Engineer: The target is a SnoaL-like domain-containing protein from Pseudomonadota.

Target sequence: MVTTEHLDAYLNAMGNRHVEGLEAYMADNVILSSPIVPVPFEGKELVFQIVSRLLETIDDFELKLLFRDGADFVAVFTIKFGDHIIDGMDHMHLDDMGFIDSMTVAWRPLASVVAVQQKLAPKLGGKPMQLVPLE

Starting minibinder: EVREFDVRIKSVTDVSPDEVEVVAYVVDLTDPKGKVYRVTGRMLKEQANKRNILMFVAANFPDGEDLGDAEDVSDLLN

Modelled complex:
């Protein structure tokens, strides 16, 4: 049975938007597949930077459901950002020591995801984007 | 407030009609009180790994109506 101590601490820190020490719950080789860009981010230092900038950007993170099968977990949550509410889920895998080594994140709706991207991307050296209807 | 479930994948069965490779999954969700809910669904065979099955279950679990698509099978699982 894999220990859940690091996962529980990670989710609690997300809910409190507490960034200090968050990297301690991740494996050195953690991979983050984000809901915004197609290329996965690799490594604890980079993933910690991304999660930290996200927590500094959003107004609230609230965990709703947690599903477990062995070392695999799916957290269902909401994010608040201004008047936007994002519905999200995050699949996380734990290594044999209980550290998070994989995170795959999905968010909706698109307009709210773009609103967060506009504030988050500049903090990470990227360009803000916008939605333009074709018709 | 946070609802937690232990997930048990009961079966993943090839039901591929015609030229489309599809599996049907049956999953049991057990809450901390020992109540079991059964969730079923279908997905492309090439996508049927543990992560994707868990995310499909999570995505189809009704918020606020916990038993919308799930069946209570606690009496049948003894």
């Amino acid at each position: 049975m894999v220990t859940t101590e690091h996962l529980d601490a990670y989710l609690n820190a997300m809910g409190n938007r507490h960034v200090e020490g968050l990297e301690a719950y991740m494996a050195d080789n953690v991979i983050l597949s984000s809901p915004i860009v197609p290329v996965p981010f690799e490594g604890k230092e980079l993933v910690f930077q991304i999660v930290s900038r996200l927590l500094e950007t959003i107004d609230d993170f609230e965990l709703k459901l947690l599903f477990r099968d062995g070392a695999d977990f799916v957290a269902v949550f909401t994010i608040k950002f201004g008047d936007h509410i994002i519905d999200g889920m995050d699949h996380m895998h734990l290594d044999d020591m209980g550290f998070i080594d994989s995170m795959t994140v999905a968010w909706r709706p698109l307009a709210s995801v773009v609103a967060v991207q506009q504030k988050l991307a500049p903090k990470l050296g990227g360009k803000p984007m916008q939605l333009v209807p074709l018709e | 407030e946070v609802r937690e479930f232990d997930v048990r994948i009961k079966s993943v069965t090839d039901v591929s009609p015609d030229e489309v490779e599809v599996v049907a999954y049956v999953v049991d969700l057990t809450d901390p009180k020992g109540k079991v809910y059964r969730v079923t669904g279908r997905m492309l065979k090439e996508q049927a790994n543990k992560r994707n099955i868990l995310m499909f279950v999570a995505a189809n679990f009704p918020d606020g109506e916990d038993l919308g698509d799930a069946e209570d099978v606690s009496d049948l699982l003894n």

All structures and binding effects here are computed estimates, and none has been tested by experiment.

After changing the binder's Val2 to Arg and Phe5 to Tyr, does it bind more or less avidly?

Analyst: Less avidly, the prediction suggests. Val2, in the opening loop, rests against target Leu63, whereas arginine finds no lasting partner. Tyr5 preserves the first strand's backbone hydrogen bonds to target Leu66 and Arg68 and still touches Phe67. Binder Asp6 also loses its salt bridge to target Arg68. Added polarity may suit this greasy patch poorly, but either substitution could be responsible. The starting design remains the parent.

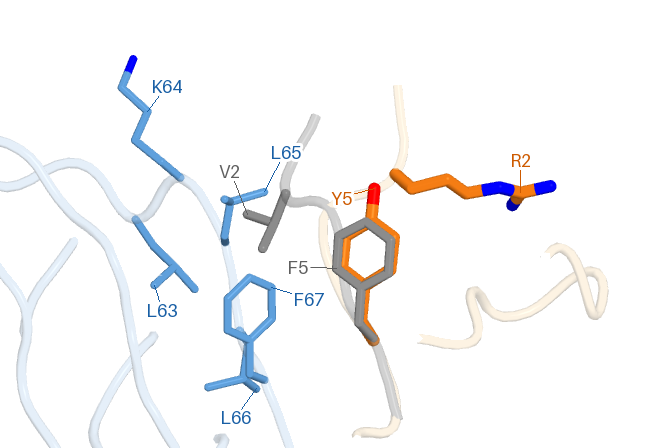
Phe5 to Tyr and Val2 to Arg beside target Leu63 through Phe67, with old side chains gray, new ones orange and target residues blue. In every panel, a dashed line is a polar contact in that particular model; the text counts only contacts that most of the models share.

Engineer: Suppose we introduce Asp6 to Glu and Val26 to Pro. What happens to binding?

Analyst: Predicted binding increases, and this mutant becomes the parent. Glu6 only grazes target Arg68, where aspartate made a salt bridge. Pro26, in the second strand, brushes target Phe67, with which valine had no steady contact. Binder Val7 and Leu29 lose some packing, so the contacts don't explain the gain.

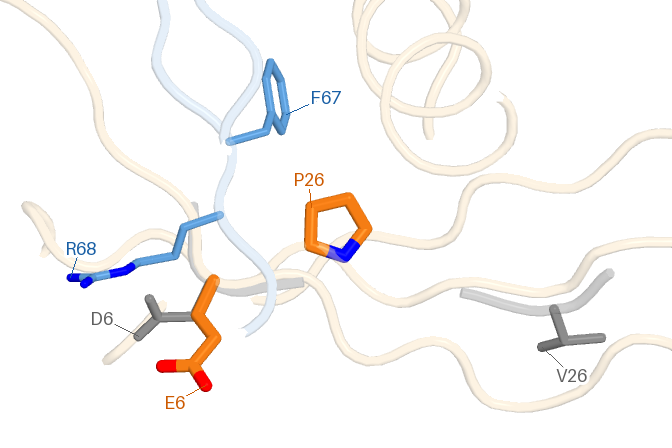
Asp6 to Glu and Val26 to Pro, with target Phe67 and Arg68.

Engineer: Say whether Ile9 to Val with Ala58 to Pro hurts or helps.

Analyst: It is predicted to hurt badly, and no reliable complex emerges. Ile9, on the first strand, only skims target Asp69, but Ala58 sits in the helix against target Phe67 and Val74. Proline cannot donate a backbone hydrogen bond, so it may distort that helix.

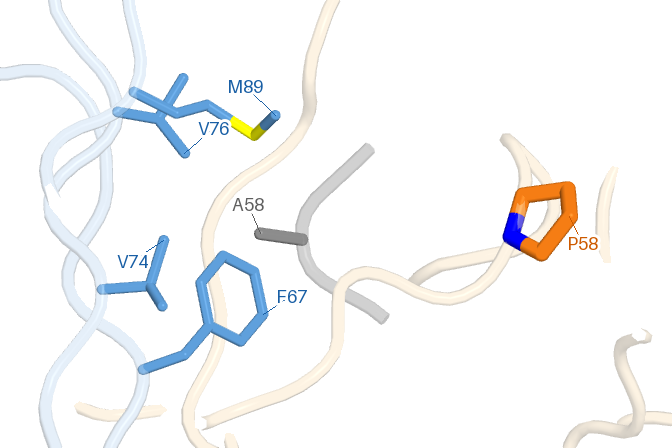
Ala58 to Pro, overlaid on the parent's pose, with target Phe67, Val74, Val76 and Met89.

Engineer: Give a verdict on Lys50 to Arg with Leu54 to Val: tighter, looser or the same?

Analyst: Much looser, as modeled. In the helix, Arg50 keeps lysine's salt bridge to target Asp69 but loses its packing against Asp69 and Asp72. Leu54 spans target Asp69, Asp72, Phe73 and Val74; the shorter valine gives up Asp72 and Phe73 while picking up Phe67. Valine's weaker preference for helices may contribute.

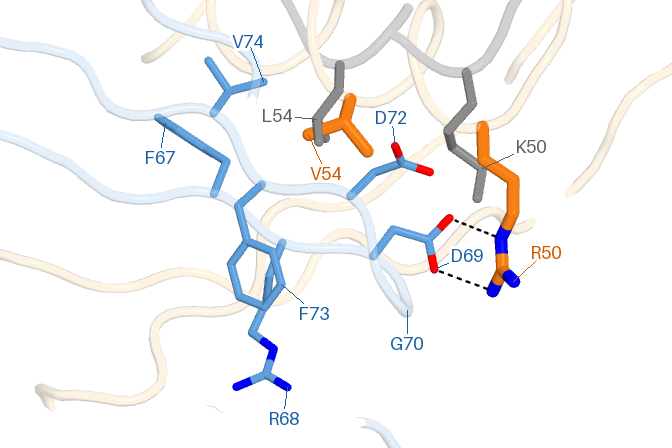
Leu54 to Val and Lys50 to Arg, with target Phe67, Asp69 and Asp72 through Val74.

Engineer: With Leu54 to Phe and Phe61 to Asn, is binding more or less avid?

Analyst: Less avid, the model suggests. Phe54 keeps leucine's partners and adds target Phe67 and Arg68. Further along the helix, Phe61 covers target Leu65 and Phe67, while the small, polar asparagine reaches only Phe67. Losing that hydrophobic cover may outweigh the added contacts.

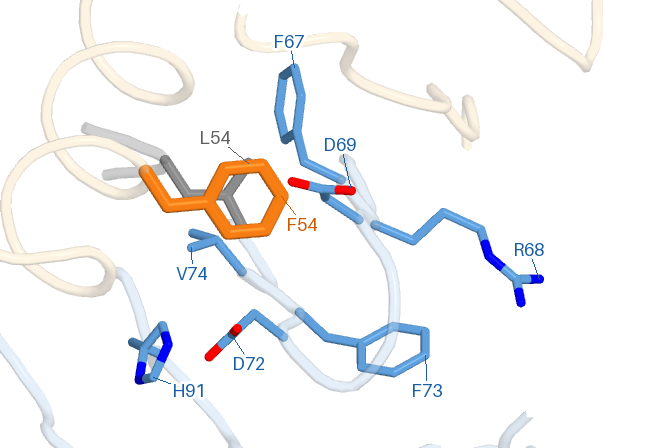
Leu54 to Phe, with target Phe67 through Asp69 and Asp72 through Val74.

Engineer: What happens if we introduce Val7 to Thr and Ala58 to Arg?

Analyst: Predicted binding falls sharply, with no trustworthy placement of the binder. In the parent, Val7 lies against target Phe67 and forms a backbone hydrogen bond with Arg68. Threonine adds a hydroxyl there, and arginine puts a long, charged chain where alanine meets target Phe67 and Val74. Both plausibly suit this nonpolar surface poorly.

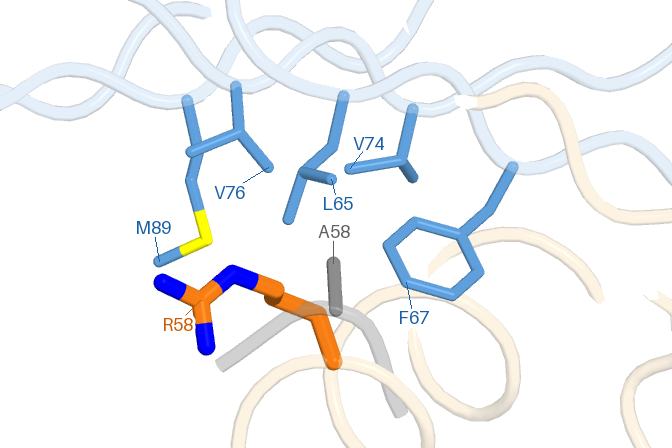
Ala58 to Arg, with target Leu65, Phe67, Val74, Val76 and Met89.

Engineer: Does Glu1 to Met with Asp28 to Glu hurt or help?

Analyst: It helps in the prediction, and this mutant becomes the parent. Met1 brushes target Lys64, where glutamate had no steady contact, and position 28, in the second strand, has no lasting target partner either way. Binder Phe5 gains contact with target Leu65, while binder Met55 loses target Val74. These small shifts leave the cause unclear.

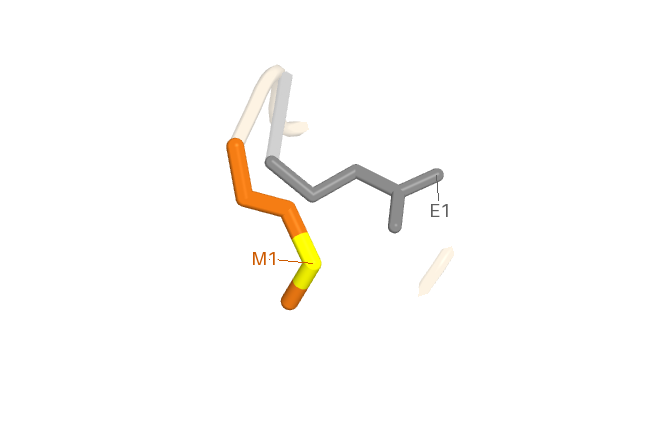
Glu1 to Met, with no target residue near enough to draw.

Engineer: Your verdict on Phe5 to Met with Ala58 to Lys?

Analyst: Much looser, by the prediction. Met5 keeps the backbone bonds and target Phe67 but loses Leu65. Lys58 still touches target Phe67 but trades Val74 for Val76 and Met89. The binder shifts, and its Met55, Ala59 and Phe61 lose target His91, Met89 and Leu65, respectively. Lysine may be too large for alanine's space.

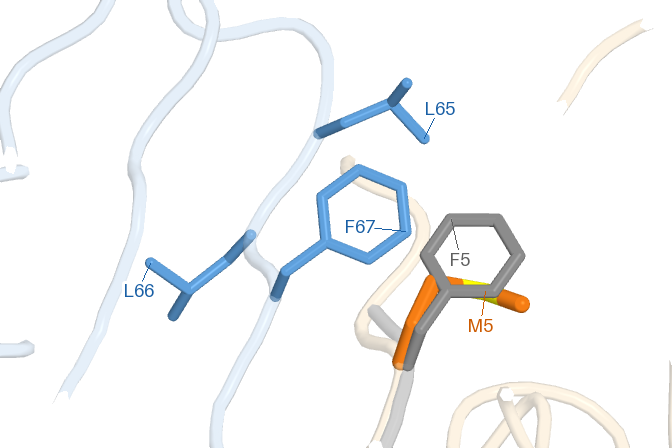
Phe5 to Met, with target Leu65, Leu66 and Phe67.

Engineer: After Glu4 to Ile and Pro26 to Phe, does it bind more or less avidly?

Analyst: Far less avidly, the model indicates. On the first strand, Ile4 still touches target Leu66 but cannot make glutamate's salt bridge to Arg68. Phe26 loses proline's light contact with target Phe67. Packing rearranges elsewhere, and binder Arg51 loses its hydrogen bond to target Thr104. This mutant alone cannot separate the two substitutions.

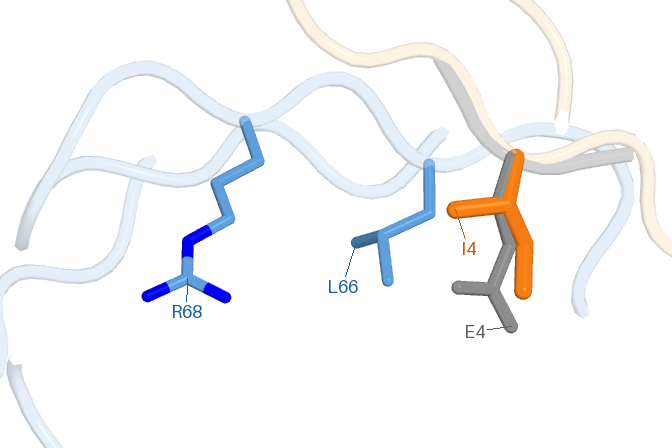
Glu4 to Ile, with target Leu66 and Arg68.

Engineer: Suppose we make Arg3 to Met and Glu4 to Phe. What happens?

Analyst: Computed binding decreases. Met3 retains arginine's backbone bonds to target Lys64 and Leu66 and its contact with Leu65. Phe4 stays against target Leu66, and the salt bridge to Arg68 passes to binder Glu6. Binder Phe5 loses target Leu65, but the contacts offer little further explanation.

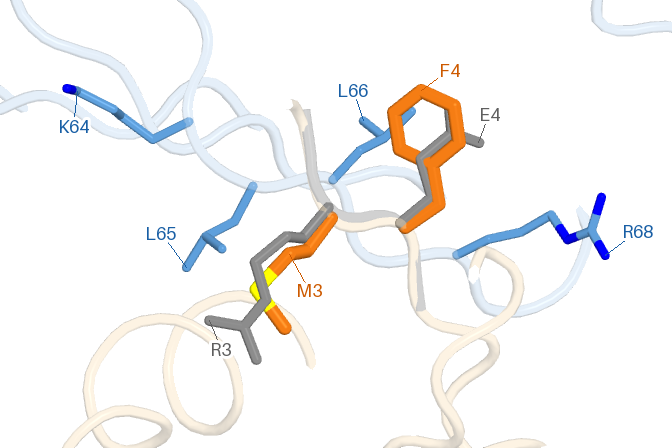
Arg3 to Met and Glu4 to Phe, with target Lys64, Leu65, Leu66 and Arg68.

Engineer: Say whether Glu6 to Asp with Pro26 to Val hurts or helps.

Analyst: It hurts considerably in the model. Both positions revert to their starting residues. In the current parent Glu6 lies against target Arg68, which the shorter aspartate hardly reaches, and Val26 loses the touch on target Phe67. Despite gains elsewhere, binder Phe5 loses target Leu65 and binder Leu54 loses target Phe73. This reinforces the value of Glu6 and Pro26 as a pair.

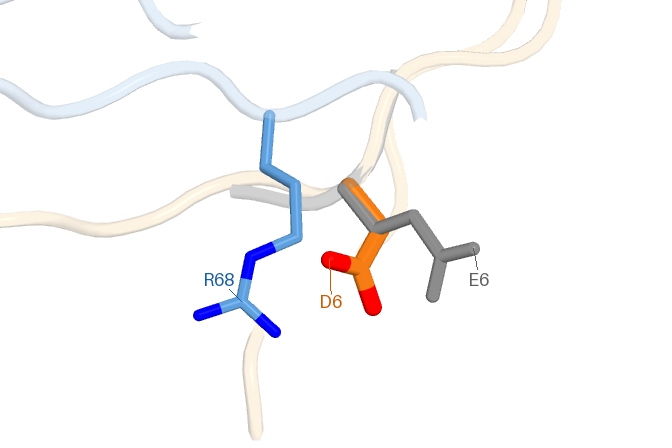
Glu6 to Asp, with target Arg68.

Engineer: Tighter, looser or the same with Met55 to Phe and Phe61 to Pro?

Analyst: Far looser is the prediction, with no dependable bound arrangement. The parent's Met55 lies against target Met89 and His91, where phenylalanine would be bulkier and stiffer. Proline at 61 removes the ring covering target Leu65 and Phe67 and may also disturb the helix.

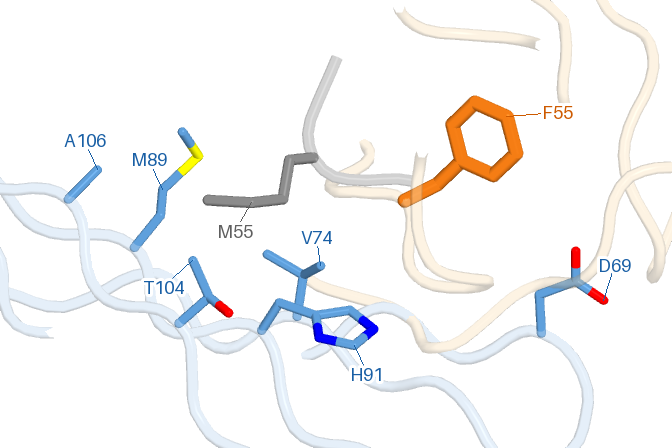
Met55 to Phe, overlaid on the parent's pose, with target Val74, Met89, His91 and Thr104.

Engineer: After Leu54 to Lys and Ala59 to Val, is binding more or less avid?

Analyst: Much less avid, as predicted binding goes, and the model cannot settle on a complex. Lysine might seem suited to target Asp69 and Asp72, but Leu54 also touches the nonpolar Phe73 and Val74. Ala59 rests against target Met89, where branched valine could crowd the helix. Either could be the cause.

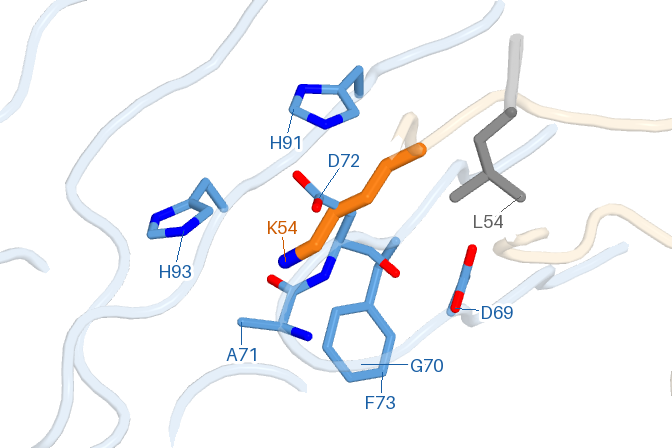
Leu54 to Lys, overlaid on the parent's pose, with target Asp69, Asp72, Phe73 and His91.

Engineer: What happens with Arg51 to Asn and Met55 to Phe?

Analyst: Modeled binding decreases. From the helix, Arg51 touches target His91 and hydrogen-bonds to Thr104. The shorter asparagine bonds to His91 and loses Thr104. Phe55 keeps target Met89 and His91 and adds Val74 and Thr104, yet the pair still fares worse. Since Phe55 can sit in a complex here, Pro61 probably contributed to the earlier collapse.

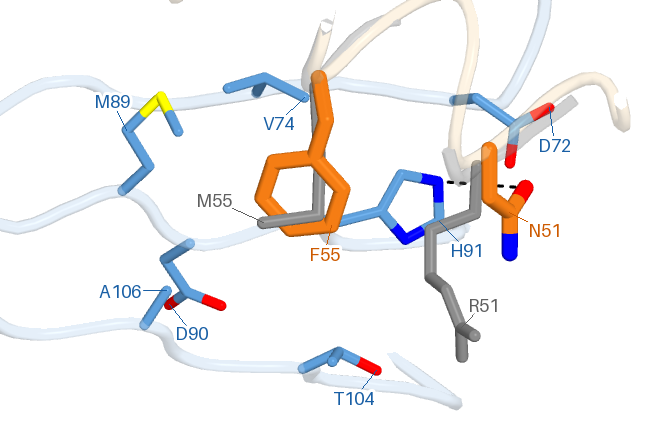
Met55 to Phe and Arg51 to Asn, with target Val74, Met89, His91 and Thr104.

Engineer: Does Glu4 to Ile with Arg8 to Ile hurt or help?

Analyst: Neither, by the prediction, so the parent stays. Ile4 keeps target Leu66, and binder Glu6 takes over the salt bridge to Arg68, though it also nears the like-charged target Asp69. Position 8, on the same strand, has no steady target contact either way. Ile4 appears tolerable, which points to Phe26 as the likelier problem in their shared mutant.

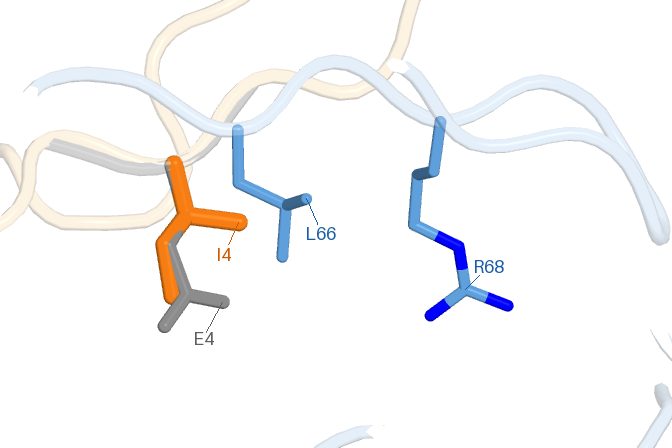
Glu4 to Ile, with target Leu66 and Arg68.

Engineer: Give a verdict on Leu54 to Glu with Ala58 to Ile.

Analyst: Much looser, as computed. Glu54 hydrogen-bonds to target His91 but loses Phe73 and Val74 and brings negative charge close to Asp69 and Asp72. Ile58 keeps target Phe67 and Val74 and adds Met89. Repulsion at 54 and crowding at 58 are both plausible.

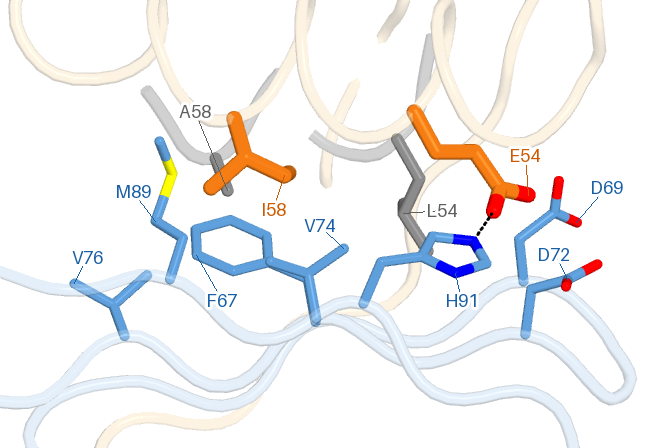
Leu54 to Glu and Ala58 to Ile, with target Phe67, Asp69, Asp72, Val74, Met89 and His91.

Engineer: After Glu4 to Tyr and Leu54 to Asn, does it bind more or less avidly?

Analyst: Apparently neither; predicted binding looks unchanged, and the parent stays. Tyr4 keeps target Leu66 without the salt bridge to Arg68. Asn54 gives up target Asp72, Phe73 and Val74 but hydrogen-bonds to Asp69. That bond may offset the lost packing, so position 54 need not be hydrophobic.

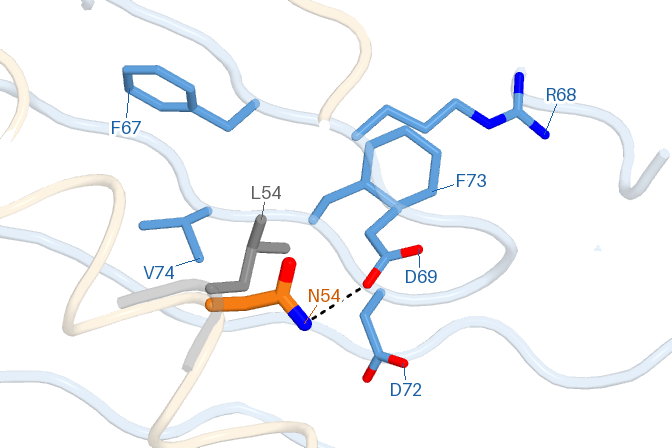
Leu54 to Asn, with target Phe67 through Asp69 and Asp72 through Val74.

Engineer: Suppose we introduce Glu6 to Asp and Phe61 to Tyr. What happens?

Analyst: Predicted binding decreases. Asp6 again only skims target Arg68, while Tyr61 keeps target Leu65 and Phe67. Binder Phe5 loses target Leu65, and binder Leu54 loses target Asp69. The shorter acid or the added hydroxyl could account for the decline.

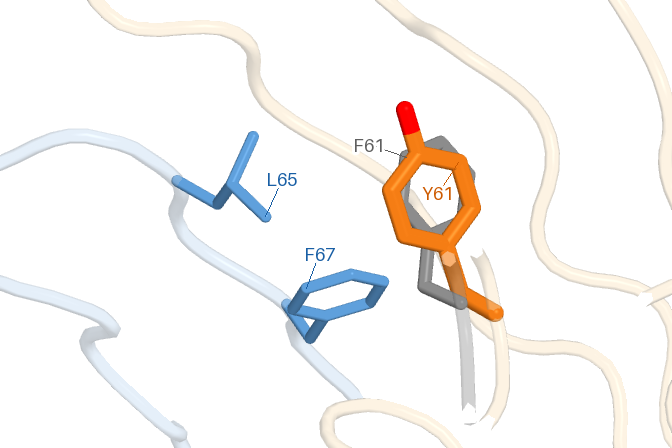
Phe61 to Tyr, with target Leu65 and Phe67.

Engineer: Say whether Arg3 to Val with Glu6 to Leu hurts or helps.

Analyst: It hurts, according to the model. Val3 keeps the backbone bonds to target Lys64 and Leu66 and the contact with Leu65. Leu6 makes little contact with target Arg68 and cannot complement its charge, and binder Phe5 again loses target Leu65. That suggests Glu6 is useful, though Val3 may share the blame.

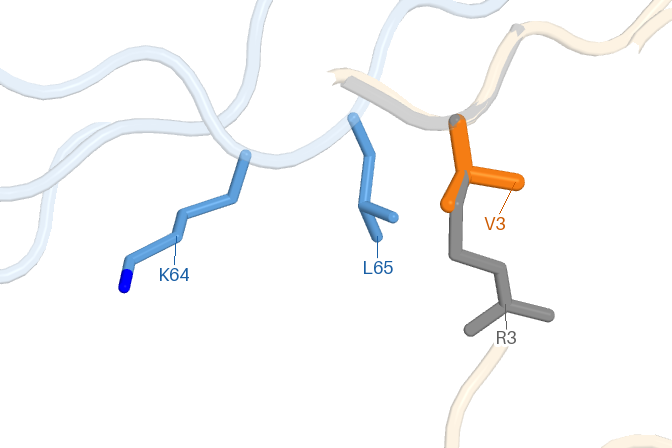
Arg3 to Val, with target Lys64 and Leu65.

Engineer: Which design comes out best overall?

Analyst: The one carrying Glu1 to Met, Asp6 to Glu, Val26 to Pro and Asp28 to Glu. It is predicted to bind far better than the start, with a confidently modeled interface.

Final sequence: MVREFEVRIKSVTDVSPDEVEVVAYPVELTDPKGKVYRVTGRMLKEQANKRNILMFVAANFPDGEDLGDAEDVSDLLN

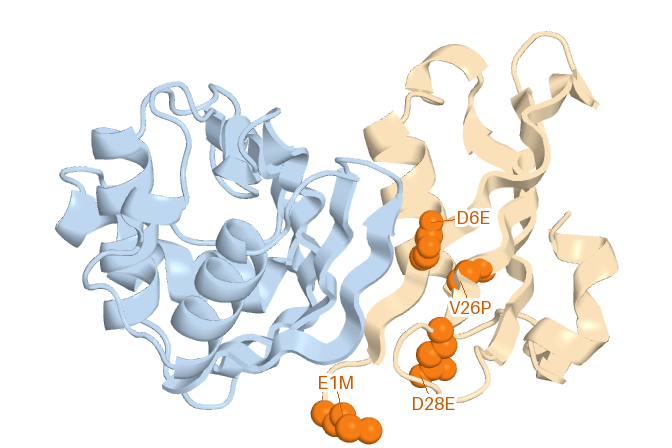
The final complex, with the target pale blue, the binder pale orange and side chains that differ from the start as orange spheres.

Engineer: What does this target want from a binder?

Analyst: The predictions favor a strand and a helix working together against the target's sheet. Binder Arg3, Phe5 and Val7 pair through their backbones with target Lys64, Leu66 and Arg68. Nonpolar side chains at binder positions 2, 5, 7 and 61 cover target Leu63, Leu65 and Phe67, with phenylalanine preferred at 5 and 61. Glu6 beside target Arg68 and Pro26 near Phe67 are favored together, while position 4 can accept isoleucine or tyrosine.

On the helix, the predictions favor long Arg51 reaching target Thr104, flexible Met55 against Met89 and His91, and small alanines at 58, facing Phe67 and Val74, and 59, facing Met89. Position 54 suits leucine for packing or asparagine for bonding to target Asp69.

They disfavor bulk at 58, charge at 54, proline in the contacting helix and added polarity over the hydrophobic patch. Because substitutions came in pairs, these preferences are inferences, and extra contacts alone are no guarantee of better predicted binding.